# Nanobody mutations against a Bacteroidota response regulator

The target is a DNA-binding response regulator from Bacteroidota.

Target sequence: MKKTRICITDDSQMFCYGIRSILEVKNRFEISEASSSNELFTLLKSTAVLPQLILLDVRLKKSGSLNGIQITRELKKTYPDLKIIILTSYDESEVLKEAMDSGADGFLPKEAVAEELVEAIDCVLSGQNYLGKTIPFHAISYAFKTQTKKLDQLTKAEKNVFFMICRGMLNSEIADNLHISIHTVETHRSNIKNKLLIKSDIDYLKIAIEENVEEIMQLYKIRKN

Starting nanobody, numbered sequentially rather than by an antibody scheme: QVQLVESGGGLVQAGGSLRLSCAASGSISGINLTGWYRQAPGKQRELVAAISSGGSTYYADSVKGRFTISRDNAKNTVYLQMNSLKPGDTAVYYCNLLDFGRGYYGEYWGQGTQVTVSS

Computed backbone of the complex, before any changes:
């Protein structure tokens, strides 16, 4: 059975080993590694069979290396069918925008790797974009310039909670994601209900549709059951 | 927050042995990797050995057969047994821990411990 070929590009040997360990448990991936842009380009030029997907750190620390966004741009010019997921400790709005503009097929914060990595790979290889579920709403809003007029009544914290409700997350999951107590989540939900005049759970979806949030939910690959 | 404390370094003659310890304190998830980097003067830091929470191990080619990494889960401690030491093993050894938690990623470093192998 032919395995899916993944290349991990990160200058941390321990991180590459960690990703390899996570993927090898699934017994369907063939893993190669590069620690710099030069190593990656050399591997791609010298290999008989290209990787199908690259997991690529934005910030490679080796001197003279291109950053992951520059690498993505170059790779998409040379290998337009090659899939690229950017992994990063940084979820800054400008990094996300530049990553998507560079042609990256996915963007995944490192803290989401344990839970989302395999799903992100499968999603991207199926031809869809993947945006990590823990990326803050303000970063998404900036990267895609989403207009949210009704939601402007909400504080930043309340917007984050609203978005997570629309994704179908439980209070405990929201609390874990935002690193706050369940009591604080309940307070935010109460404030959201009062500000947006929500009377039932269906009203969250109505507002999300009215504010064109559906595009953001699709980018997250949110499952509706 | 995790803190790592290395111990067991020192001066040893070529052919001798040392055992390094890396004790972790604080909250660690169930999926983690602990390992040892070393850095000799003028050289890049290199990963020497690593062990997962499930017991899988990695060794650099330069130390295979001479070094053994192991863990004691009860003490949250990882050991590097270094046998048949060579002057080329002289370096500062750093413990590194990666914690792949649910919705969490942490990377932690020890302060380093010197290993000196005299000829």

All structures and outcomes here are computed, and none has been tested experimentally.

## Candidate 1: Y58F, G103T and E107L

This candidate is expected to be a much weaker binder than the starting design, our first reference. In the reference, binder Y58 in CDR2 rests against target Y17, the backbone of binder G103 in CDR3 hydrogen-bonds to target E115, and binder E107 makes no lasting contact. The mutant cannot be placed reliably on the target. Branched threonine may strain the loop, but the three effects are inseparable.

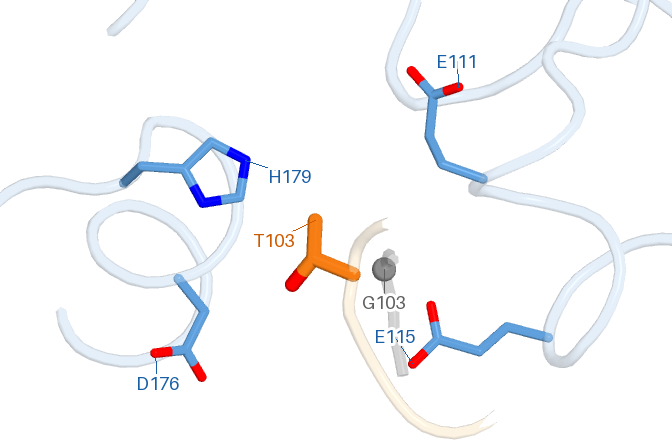
G103T overlaid on the reference pose near target E111 and E115, with the old side chain gray, the new one orange and target residues blue. Here and below, any dashes link polar atoms that lie close in one sampled model; the text counts only contacts that most of the models share.

## Candidate 2: T34V and F100V

The pair comes out far behind in the prediction, with no dependable binding mode. Binder T34 in CDR1 only grazes target M14, whereas F100 in CDR3 covers target F15, G18, I22 and V113. Valine is also hydrophobic, but is probably too short to span that patch.

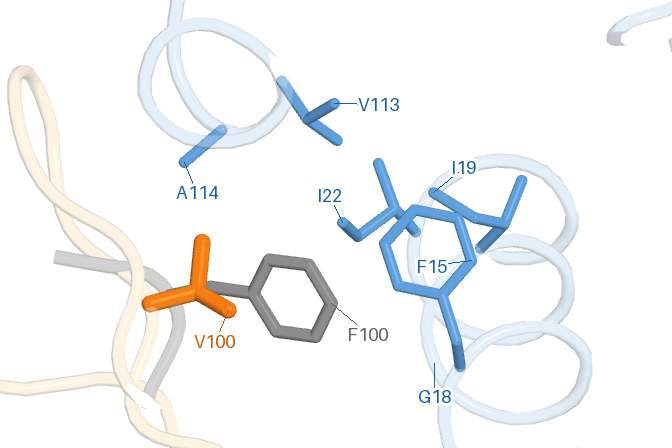
F100V overlaid on the reference pose, with target F15, G18, I22 and V113.

## Candidate 3: L98D and R102K

A much weaker binder is expected, and its position is uncertain. In the reference CDR3, L98 lies against target M14 and F15, and R102 forms a salt bridge with target E115. Lysine keeps the positive charge, so the likelier problem is burying a charged aspartate against nonpolar side chains.

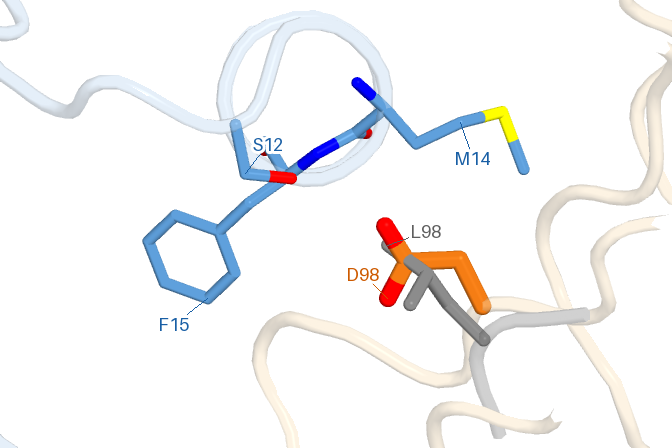
L98D overlaid on the reference pose beside target S12, M14 and F15.

## Candidate 4: S56A, Y58G and Y104N

The prediction puts this candidate far behind and settles on no clear arrangement. Binder S56 only brushes target Y17, and binder Y104 pairs with target E111 through a backbone hydrogen bond that asparagine could in principle keep. Y58G removes an entire ring from beside target Y17, making it a plausible but unproven cause.

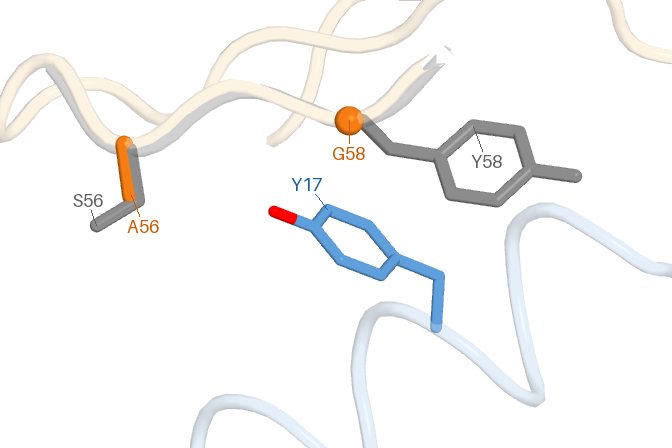
Y58G and S56A overlaid on the reference pose next to target Y17.

## Candidate 5: L98I and G103I

With two new isoleucines, the nanobody is expected to be a far weaker binder, and its contacts cannot be trusted. Isoleucine branches next to the backbone. That shape could disturb the fit of binder position 98 against target M14 and F15, or crowd the loop where binder G103 meets target E115.

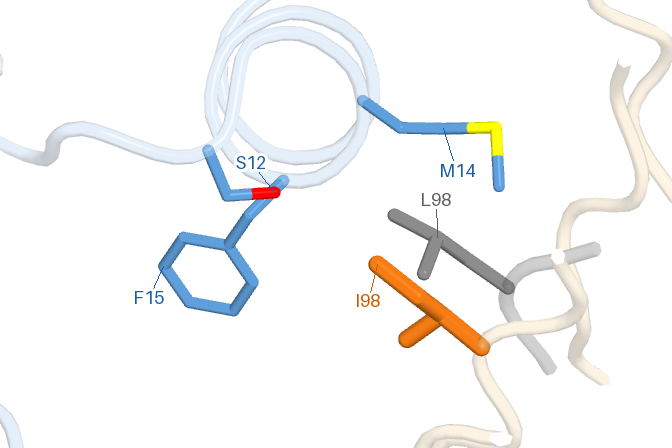
L98I with target S12, M14 and F15.

## Candidate 6: I28T and R102E

This pair comes out ahead in the prediction and becomes the reference. Binder position 28 in CDR1 has no persistent target contact before or after. Binder E102 still lies against target E115, but the salt bridge gives way to two neighboring negative charges. The contacts do not explain the gain, although they show that the salt bridge is dispensable in the model.

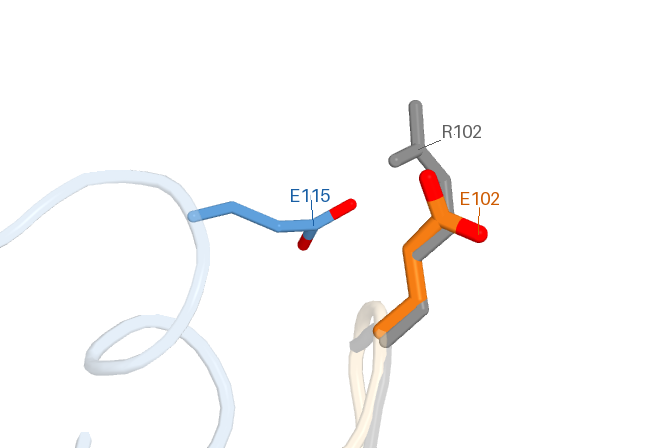
R102E beside target E115.

## Candidate 7: Y104F and Y105W

These aromatic swaps fall far behind the new reference in the prediction, leaving no reliable complex. Binder Y104 bonds to target E111 through its backbone, which should not require the ring's hydroxyl. Binder Y105 nestles against target F15, K110 and E111, where the larger tryptophan may not fit.

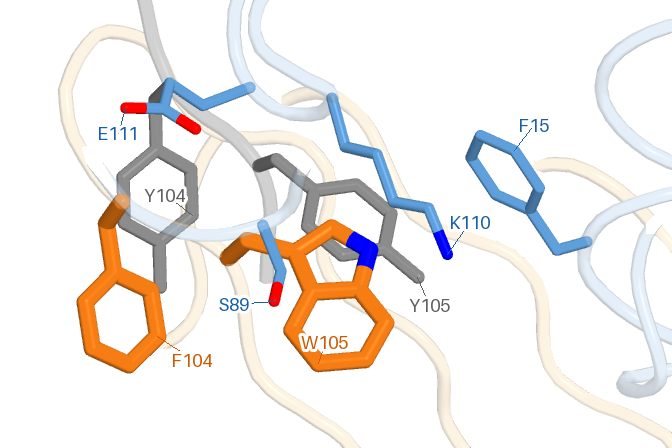
Y105W and Y104F with target F15, K110 and E111.

## Candidate 8: L33A and G103N

A stronger binder is expected, and both mutations carry forward. In CDR1, A33 keeps leucine's contact with target Y17 but loses target G18. Binder N103 gives up the backbone bond to target E115 and only skims target E111, E115 and T134.

Elsewhere, binder A50 gains contact with target M14, while binder S52 gains packing and a backbone hydrogen bond with target Y17. The smaller residue at 33 may let CDR2 settle closer to this helix, though neither mutation is tested alone.

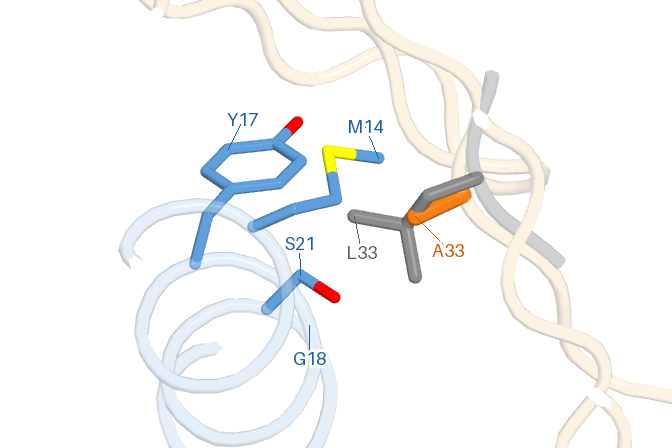
L33A with target M14, Y17, G18 and S21.

## Candidate 9: Y58P, L98F and N103S

This combination comes out far behind in the prediction. Binder P58 still meets target Y17, binder F98 still meets target M14 and F15, and binder S103 adds hydrogen bonds to target E115. However, framework Y37 loses its bond to the backbone of target M14, and binder S52 shifts from target Y17 to S21. A bulkier residue at 98 or a rigid proline at 58 may displace the surrounding interface.

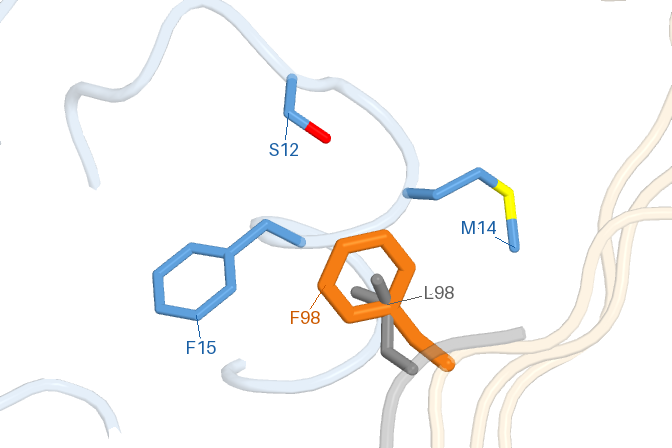
L98F next to target S12, M14 and F15.

## Candidate 10: A33P and Y104G

The result is expected to be a much weaker binder. Binder P33 touches target M14 and G18 as well as Y17, but binder G104 loses the backbone pairing with target E111, perhaps because glycine loosens the loop. Also lost are the reference's hydrogen bond from binder S56 to target Y17 and the packing of binder E102 against target E115.

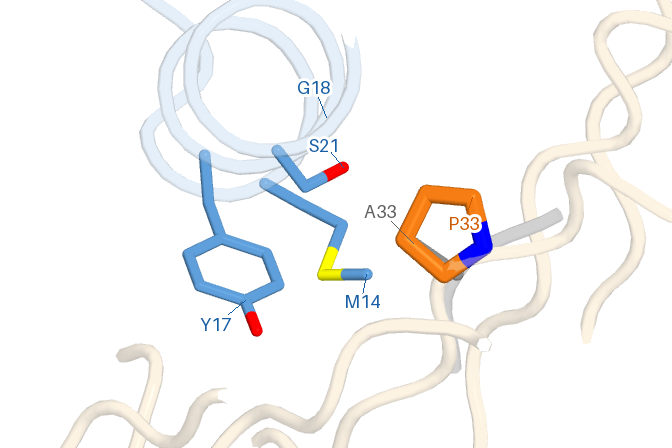
A33P with target M14, Y17, G18 and S21.

## Candidate 11: L98V, F100Y and N103F

In the prediction these CDR3 mutations land far behind, without a convincing placement. Valine shortens the side chain facing target M14 and F15. Tyrosine brings a polar hydroxyl to the nonpolar patch around target F15, I19 and I22, and phenylalanine adds bulk at the lightly engaged position 103. Any of these could contribute.

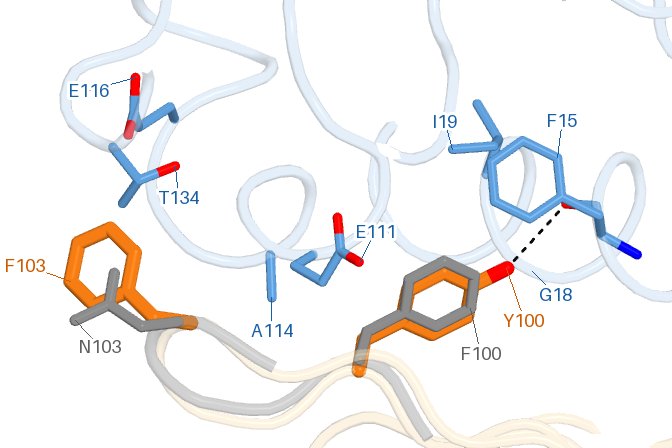
F100Y and N103F with target F15, G18, I19, E111 and T134.

## Candidate 12: I51L and N96I

Here a weaker binder is expected. Binder position 51 loses its faint contact with target Y17, while I96 presses against target M14, which asparagine only grazes in the reference. CDR2 gains hydrogen bonds to target S21 and E24, but binder A33 leaves target Y17, and target M14 loses both its packing with binder A50 and its bond to binder Y37. The new contacts apparently do not repay those losses.

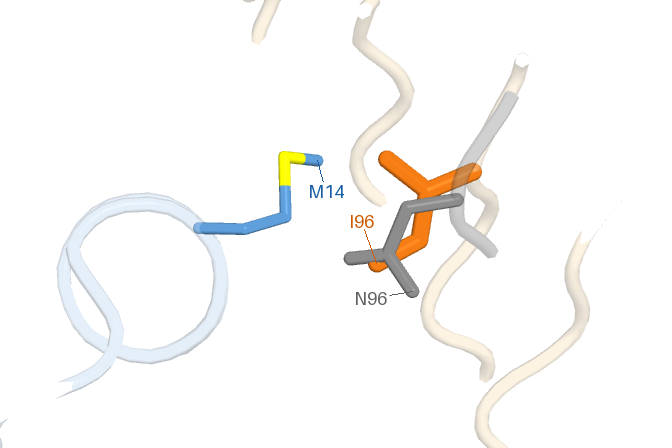
N96I beside target M14.

## Candidate 13: G30S, T57S and Y104F

The prediction places this candidate ahead, making it the reference. Binder position 30 still has no steady contact, position 57 still brushes target Y17, and F104 keeps the backbone bond to target E111. These unchanged contacts leave the gain unexplained. Because Y104F is tolerated here, Y105W looks the likelier culprit in candidate 7, although the backgrounds differ.

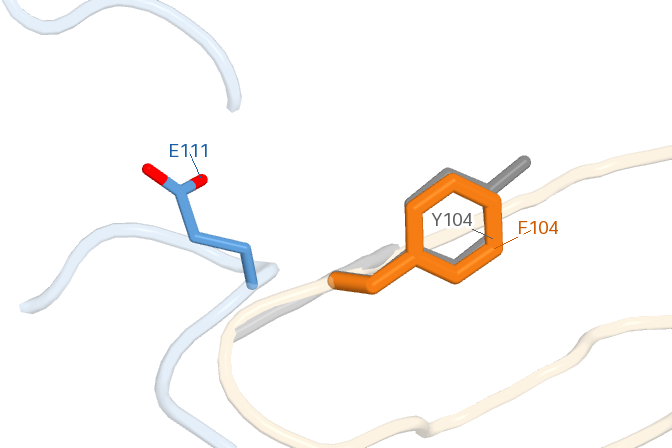
Y104F beside target E111.

## Candidate 14: A50L and S56H

Enlarging these CDR2 residues is expected to give a much weaker binder. Binder L50 still touches target M14 and Y17, but H56 replaces serine's hydrogen bonds to target Y17 with packing alone. Binder A33 loses target Y17, and framework Y37 and L47 lose their hydrogen bonds to target M14 and Q13, respectively. The added bulk probably pushes the helix out of position.

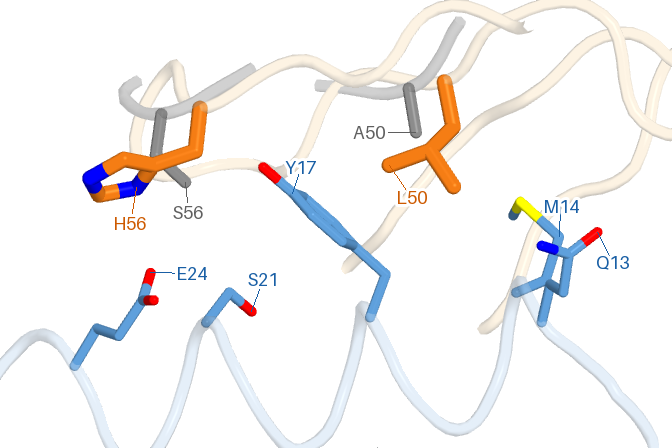
A50L and S56H with target Q13, M14, Y17, S21 and E24.

## The overall design and what the target wants

Candidate 13 is the best design, far ahead of the start in the prediction and with a confidently modelled interface. It carries I28T, G30S, L33A, T57S, R102E, G103N and Y104F.

Final sequence: QVQLVESGGGLVQAGGSLRLSCAASGSTSSINATGWYRQAPGKQRELVAAISSGGSSYYADSVKGRFTISRDNAKNTVYLQMNSLKPGDTAVYYCNLLDFGENFYGEYWGQGTQVTVSS

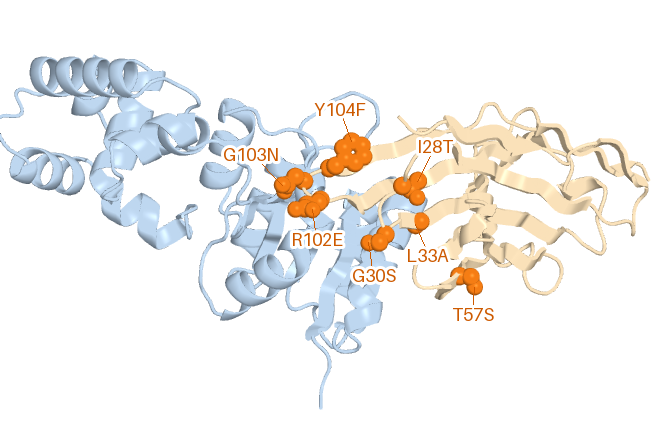
The final complex, with the target pale blue, the binder pale orange and side chains that differ from the start as orange spheres.

The predictions favor a closely fitted hydrophobic CDR3: L98 against target M14 and F15, F100 across target F15, G18, I22 and V113, and Y105 against target F15, K110 and E111. Binder N103 and F104 add backbone bonds to target E111. Around target Y17, they favor small binder residues (A33, A50, S52 and S56) beside the aromatic Y58, while framework Y37 and L47 hold target M14 and Q13.

Because mutations always come in groups, individual preferences remain inferences. The predictions argue against charge or altered shape at binder position 98, replacing the rings at 58, 100 or 105, bulk at 50 and 56, and large nonpolar or β-branched residues at 103. They require no positive charge opposite target E115, and they favor preserving the hydrogen bonds to target Q13, M14, Y17 and E111 over gaining contacts elsewhere.